Designing a minibinder against RNA pyrophosphohydrolase

The surface that the binder covers on RNA pyrophosphohydrolase combines a largely hydrophobic loop with acidic patches and scattered basic side chains. The binder, 89 residues long, lays its second helix across this surface, with the third alongside. All structures and binding outcomes here are computational estimates, and none has been measured.

Target sequence: MERTIDPLTLPYRPCVGIVLINREGLIFAGQRIDSPVPAWQMPQGGIDEGEKPREAALRELWEETGIPAERVEFVAKAPDWVTYDLPPELLGRVWGGKYRGQRQKWFLYRYLGTDEEVGIGTDHAEFSCWRWIGAEEMVAAIVPFKRAVYEEVVATFRPHLA

Starting binder: NDDDEEDDRTGTPAERRRRRAKRHYNRTESRFNDFMDRIIDTYHVLKAQAQSAVGLLVFNLFMALLEVYFAFRAAVMKPVEEALAAASQ

Here is the predicted structure of the unmutated complex.
């Protein structure tokens, strides 16, 4: 019996993810500032207590890209939450030991502004640079442990993607 | 849903201020948890690279530093955060 923590007793941390597309249906991808290798991802973050998921999505988008709610159009939300689990070495350690992993509600928004209006150098910067990329490239570029989540997200929103 | 939005707009001015202060405190904790997401990503990147002697040493150093951080958080930061949370209610 090597394991001392039972993940089945912990809830998932509630989070949002944002698929932001341009008029061609290409996906906004940001390169993480603090990654030791190139790591591209879509904007995401935790839902605050008492915050609606859609409010959290717009807040996280603003915080990470500088894009205000007025510059995006709601397209869709995923019908189900998508989850991933913590690796055993981090279970009980990260997030105050409260969570077994994340559950994420994903939203699709269309960007209505110009590329020059994107301002990733926010006070809460997560990205060092950004690109519009295709869905297959996005799935290939995410860190492997998140790939299954990104595959599900892409499949959910496929009709709207290039 | 509509009930949550209605709760934010009802009550006395004092009750609304208390709800906003609680949300602000919870926002700080949520931002810290978002920072932990970067630590989790780094764990996976370094673990994947831990296939050489150098990669393994880097990963083990990262894990050792993370253990120091968790010990510091438990001994010092968490009690302070809990006291501040109680005072803000």
């Amino acid at each position: 019996m090597e394991r001392t923590i039972d993940p089945l007793t912990l809830p998932y941390r509630p989070c949002v993810g944002i698929v932001l597309i341009n008029r061609e249906g290409l996906i906004f991808a940001g390169q993480r500032i603090d990654s030791p290798v190139p790591a591209w991802q879509m904007p995401q973050g935790g839902i605050d207590e008492g915050e609606k998921p859609r409010e959290a999505a717009l807040r996280e988008l603003w915080e990470e890209t500088g894009i205000p709610a007025e510059r995006v159009e709601f397209v869709a939300k995923a019908p189900d939450w998508v989850t991933y689990d913590l690796p055993p070495e981090l279970l009980g350690r990260v997030w105050g030991g409260k969570y077994r992993g994340q559950r994420q509600k994903w939203f699709l928004y269309r960007y209505l502004g110009t590329d020059e209006e994107v301002g990733i150098g926010t006070d809460h910067a997560e990205f060092s640079c950004w690109r519009w990329i295709g869905a297959e490239e996005m799935v290939a570029a995410i860190v492997p442990f998140k790939r299954a989540v990104y595959e599900e997200v892409v499949a959910t929103f496929r009709p709207h993607l290039a | 849903n509509d009930d949550d939005e209605e709760d934010d707009r009802t009550g006395t001015p004092a009750e609304r201020r208390r709800r906003r202060a609680k949300r602000h405190y919870n926002r700080t904790e949520s931002r810290f948890n978002d920072f932990m997401d970067r630590i989790i990503d780094t764990y996976h990147v370094l673990k994947a690279q831990a296939q050489s002697a150098v990669g393994l040493l880097v990963f083990n150093l990262f894990m050792a530093l993370l253990e120091v951080y968790f010990a510091f958080r438990a001994a010092v930061m968490k009690p302070v955060e809990e006291a501040l949370a109680a005072a803000s209610q």

Each design modifies the incumbent, the best so far, which stays unless a replacement is named. Changed residues are always the binder's, and the partners they touch are the target's.

What happens with asparagine in place of Arg23, glycine in place of Ile40 and serine in place of Asp41, all on the second helix? Arg23 grazes Glu49, Ile40 rests on Leu86, Leu90, Val94 and Trp95, and Asp41 pairs with Arg32 and Lys146. The design ranks far worse and yields no reliable pose. Losing both hydrophobic bulk and salt bridges is a plausible cause.

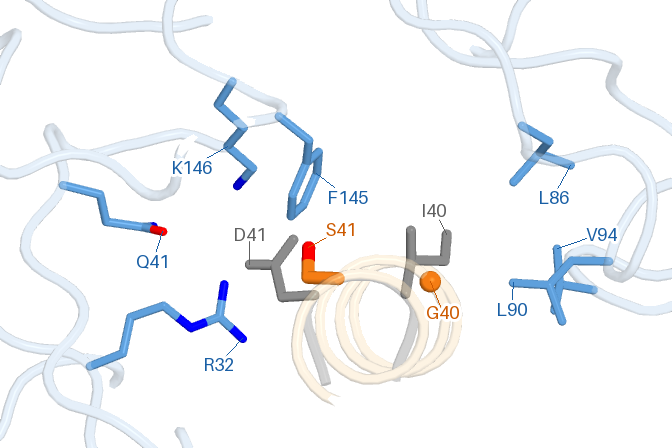
Glycine at 40 and serine at 41 near target Arg32, Leu90 and Lys146, with old side chains gray, new ones orange and target residues blue. Each close-up shows one of several predicted models, with close polar atoms joined by dashes; the text goes by what most predictions agree on, which may be fewer bonds.

How about phenylalanine in place of Met63 and isoleucine in place of Leu66, on the third helix? Both originals brush Leu90, and Met63 also Glu89. Predicted binding is far worse, with no dependable placement. Such faint contacts do not explain the loss.

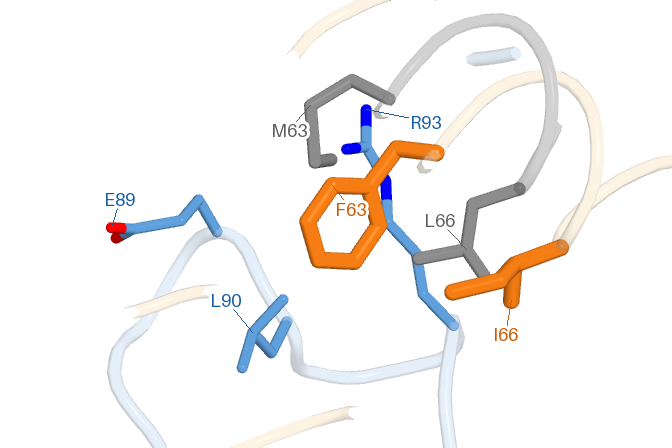
Phenylalanine at 63 and isoleucine at 66 near target Glu89, Leu90 and Arg93.

What follows from valine in place of Arg23 and arginine in place of Leu46? The originals only skim Glu49 and Pro36, respectively. The ranking holds level. Val23 makes no lasting contact and Arg46 leans on Pro36, suggesting that both positions are peripheral.

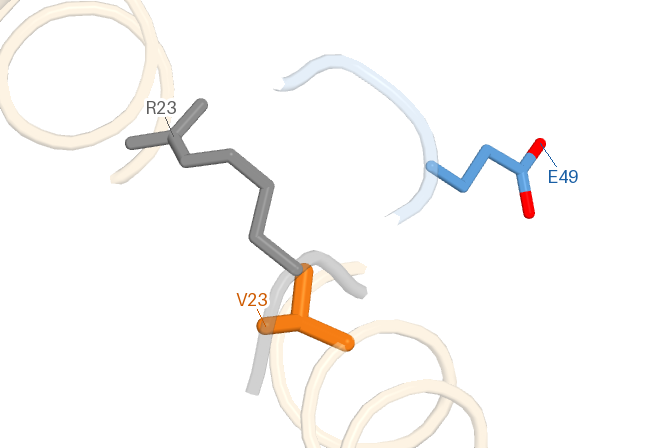
Valine at 23 near target Glu49.

What about phenylalanine in place of Ile40 and histidine in place of Lys78? Ile40 sits against the hydrophobic loop, while Lys78, on the third helix, hardly reaches Gly96. The pair is expected to hurt, and the pose becomes uncertain. A rigid ring may fit poorly at 40, though that change is not isolated.

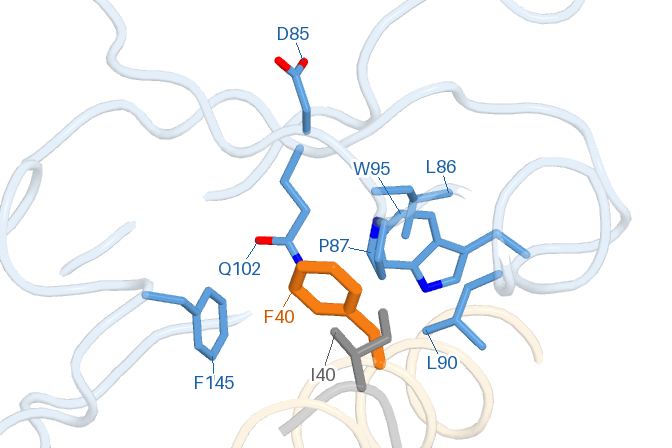
Phenylalanine at 40 near target Leu86, Leu90, Trp95 and Phe145.

How does the binder fare with lysine in place of Arg23 and methionine in place of Arg31? Arg23 grazes Glu49, and Arg31 lies against His124. Predicted affinity is essentially unchanged. Neither newcomer keeps a steady partner, so the old contacts seem dispensable.

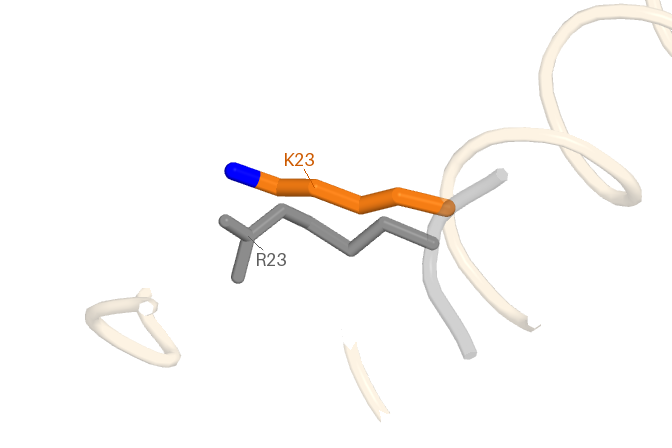
Lysine at 23, with the old binder overlaid on the new pose and no target residue close enough to draw.

What comes of aspartate in place of Asn26 and leucine in place of Lys47? Asn26 hydrogen-bonds to Glu49, and Lys47 forms a salt bridge with Glu89. The design ranks about the same. Asp26 puts a like charge beside Glu49 and Leu47 loses the bridge, but water may screen these interactions.

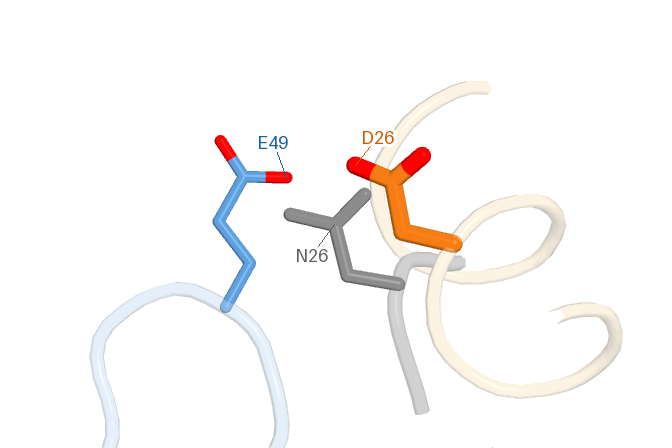
Aspartate at 26 beside target Glu49.

What is the effect of lysine in place of Asp34 and leucine in place of Phe70? Asp34, on the second helix, bridges to Arg13 and bonds to the Gly46 backbone, but lies near the like-charged Glu60. Phe70, on the third, covers Arg93 and Val94. The design is predicted to bind far better and becomes the incumbent. Lys34 pairs with Glu60 and Glu63, while Leu70 keeps only Arg93. Turning repulsion into attraction probably helps, although the changes share the credit.

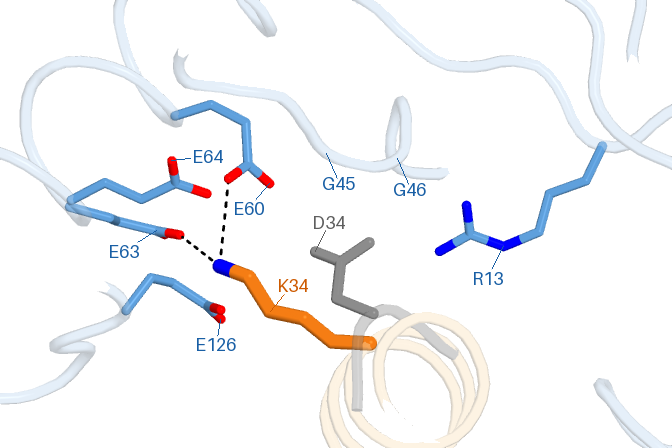
Lysine at 34 among target Arg13, Glu60, Glu63 and Glu64.

What results from phenylalanine in place of Tyr43, arginine in place of Gln49 and proline in place of Glu67? Tyr43 lies on Pro87, Glu89 and Leu90 and hydrogen-bonds to Glu89, Gln49 skims Val37, and Glu67 pairs with Arg93. Together they are predicted to weaken binding. Phe43 retains the packing without the bond, Arg49 remains marginal, and Pro67 lets go of Arg93. The polar losses may add up, but no single cause stands out.

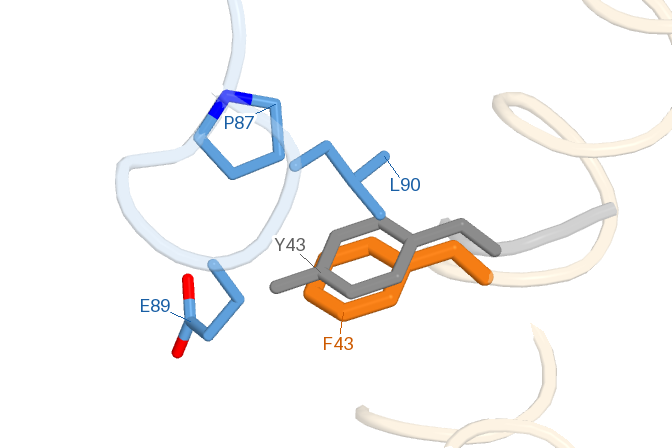
Phenylalanine at 43 against target Pro87, Glu89 and Leu90.

How do glutamate in place of Met36 and methionine in place of Ile40 perform? Both originals touch Val94 and Trp95, and Ile40 also meets Tyr84, Leu86 and Leu90. This design ranks better and takes over as incumbent. Glu36 keeps the packing and adds a hydrogen bond to the Trp95 backbone, which may help anchor the loop. Met40 gives up Leu86 and Val94 but reaches Phe145.

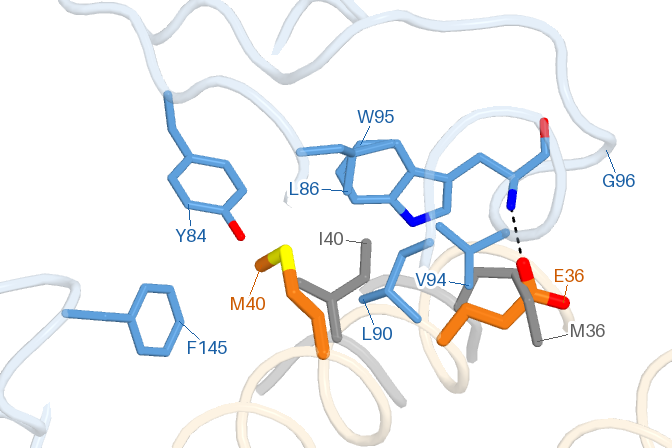
Methionine at 40 and glutamate at 36 near target Tyr84, Val94, Trp95 and Phe145.

What about isoleucine in place of Met40, phenylalanine in place of Tyr43 and methionine in place of Phe72? Met40 touches Tyr84, Leu90, Trp95 and Phe145, Tyr43 bonds to Glu89 while covering Pro87 and Leu90, and Phe72 has no steady partner. The combination is expected to enhance affinity, and all three changes carry forward. Ile40 regains Leu86 and Val94, Phe43 packs without the hydroxyl, and Met72 stays off the target. A snugger fit at 40 may contribute, which would suggest that Glu36 drove the previous gain.

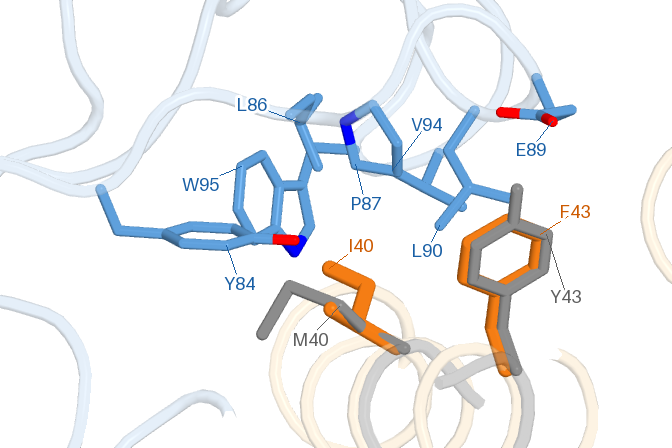
Isoleucine at 40 and phenylalanine at 43 against target Leu86, Pro87, Leu90 and Val94.

What happens with leucine in place of Glu36 and lysine in place of Phe43? Glu36 touches Val94 and bonds to the Trp95 backbone, and Phe43 covers Pro87, Glu89 and Leu90. The design ranks far worse. Leu36 packs but cannot make that bond, and Lys43 pairs with Glu89 while abandoning Pro87 and Leu90. The new salt bridge apparently cannot repay these losses.

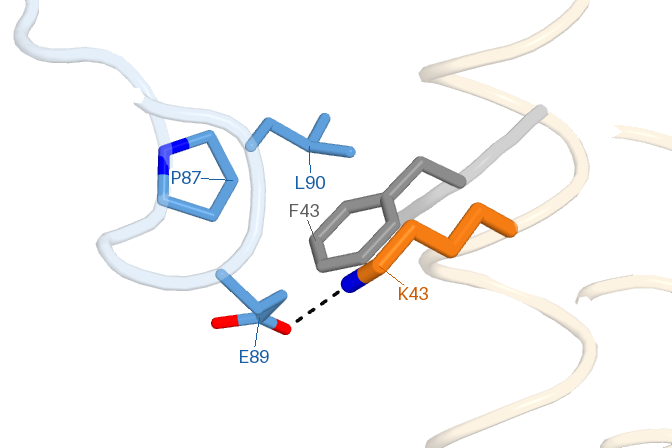
Lysine at 43 near target Pro87, Glu89 and Leu90.

How about phenylalanine in place of Lys34, valine in place of Arg38 and arginine in place of Lys47? Lys34 now bridges Glu60, Glu63 and Glu64, Arg38 sits against the like-charged Arg32, and Lys47 pairs with Glu89. These changes are expected to reduce affinity. Phe34 settles on Ile33 and Glu126, Val38 touches Arg32 and Ser35, and Arg47 preserves its bridge. Leaving the acidic cluster unpaired is the likeliest cost.

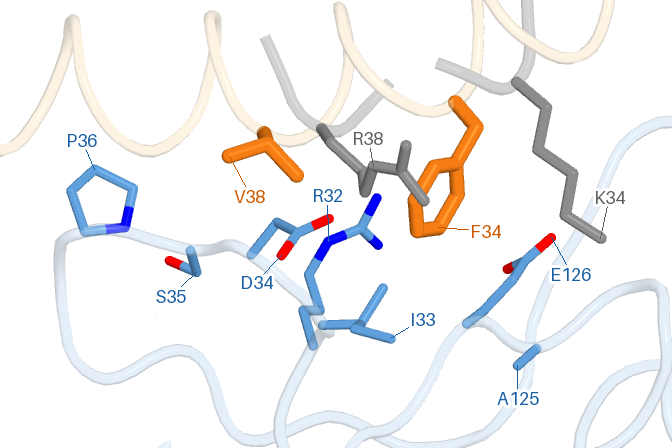
Phenylalanine at 34 and valine at 38 near target Arg32, Ile33, Ser35 and Glu126.

What comes of aspartate in place of Glu29, leucine in place of Phe43 and proline in place of Glu67? The glutamates pair with Lys98 and Arg93, respectively, and Phe43 lies over Pro87, Glu89 and Leu90. The design is predicted to bind worse. Both bridges disappear, and Leu43 keeps only Pro87 and Leu90. Shorter reach at 29 or less coverage at 43 could be responsible.

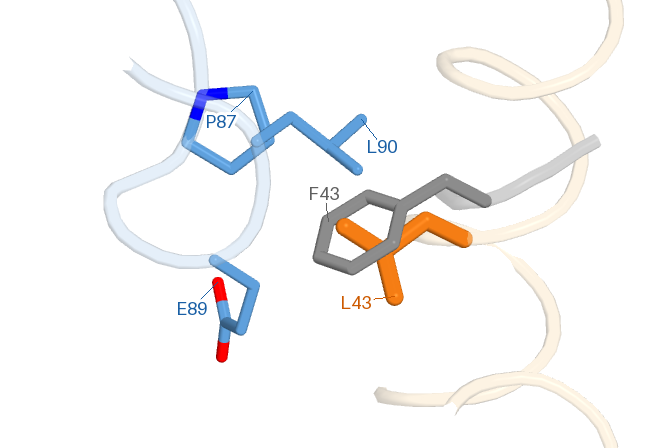
Leucine at 43 near target Pro87, Glu89 and Leu90.

What follows from alanine in place of Ser30 and proline in place of Glu67? Ser30 by now only brushes Asp48, while Glu67 pairs with Arg93. The ranking barely moves. Ala30 stays marginal and Pro67 loses the bridge, though the binder's Leu66 picks up Arg93. Proline alone therefore seems unlikely to explain the earlier losses.

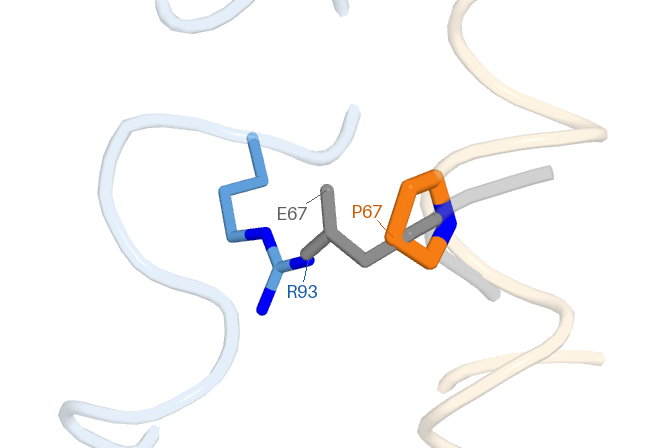
Proline at 67 near target Arg93.

How does the binder fare with aspartate in place of Glu29, tyrosine in place of Asn33 and glutamine in place of Glu67? The glutamates bridge to Lys98 and Arg93, and Asn33 rests on Trp95 with a backbone hydrogen bond. The set is expected to hurt. Asp29 scarcely reaches Lys98, Tyr33 adds packing on Arg13 and Tyr99, and Gln67 hydrogen-bonds to Arg93. The binder's Ile40 and His44 also lose Tyr84, so the larger ring may shift the helix, or the shortened acid may be at fault.

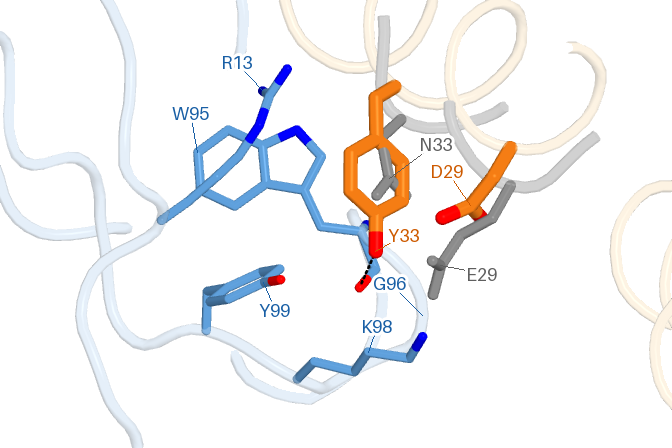
Tyrosine at 33 and aspartate at 29 near target Arg13, Trp95, Lys98 and Tyr99.

What is the effect of arginine in place of Lys34 and tyrosine in place of Phe43? Lys34 engages Glu60, Glu63 and Glu64, and Phe43 covers Pro87, Glu89 and Leu90. Predicted binding is much the same. Arg34 pairs with Glu60, Glu63 and Glu126, though near Arg59, and Tyr43 restores the bond to Glu89. Both apparently preserve what counts, a positive charge and a ring.

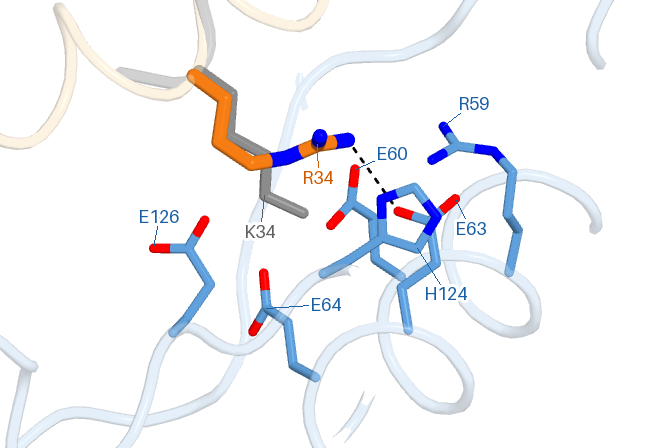
Arginine at 34 among target Arg59, Glu60, Glu63 and Glu126.

What about methionine in place of Tyr25 and methionine in place of Glu67? Tyr25 hydrogen-bonds to Lys98, and Glu67 pairs with Arg93. The design ranks level with the incumbent. Met25 loses contact and Met67 simply packs on Arg93, so neither polar link appears essential.

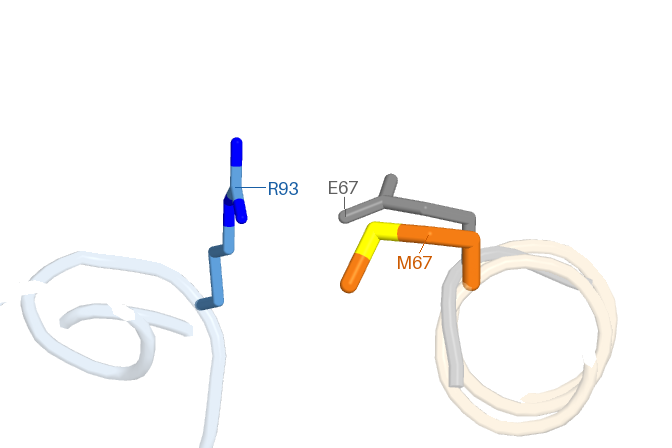
Methionine at 67 beside target Arg93.

The best design overall carries Lys34, Glu36, Phe43, Leu70 and Met72. It ranks far better than the start, with a confidently predicted interface.

Final binder: NDDDEEDDRTGTPAERRRRRAKRHYNRTESRFNKFEDRIIDTFHVLKAQAQSAVGLLVFNLFMALLEVYLAMRAAVMKPVEEALAAASQ

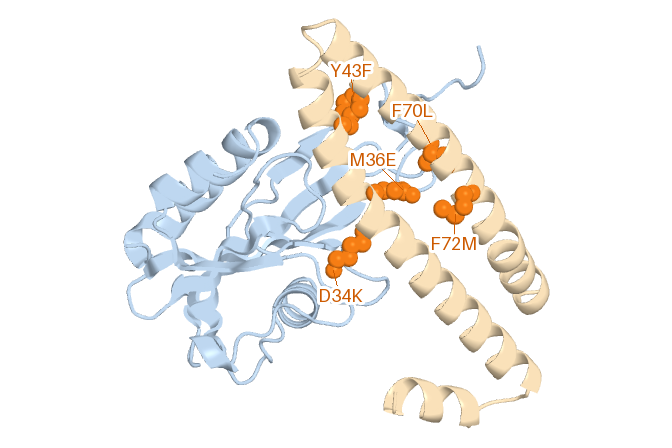
The final complex, with the target pale blue, the binder pale orange and side chains that differ from the start as orange spheres.

The predictions favor a second helix that combines hydrophobic packing with matched charges. On the binder, position 34 suits lysine or arginine, facing the target's Glu60 and Glu63. Position 40 suits isoleucine or methionine against Leu90 and Trp95, position 43 an aromatic ring over Pro87 and Leu90, and position 36 a glutamate that reaches the Trp95 backbone. The binder's Glu29, Asp37, Asp41 and His44 also look worth keeping, for contacts with the target's Lys98, Arg13, Lys146 and Tyr84, respectively, though none is tested alone. Binder positions 23, 25, 26, 31, 47 and 67 appear tolerant. The predictions discourage an acid or phenylalanine at 34, glycine or phenylalanine at 40, lysine at 43, a shorter acid at 29, and phenylalanine at 63 with isoleucine at 66, all inferences from changes made in combination.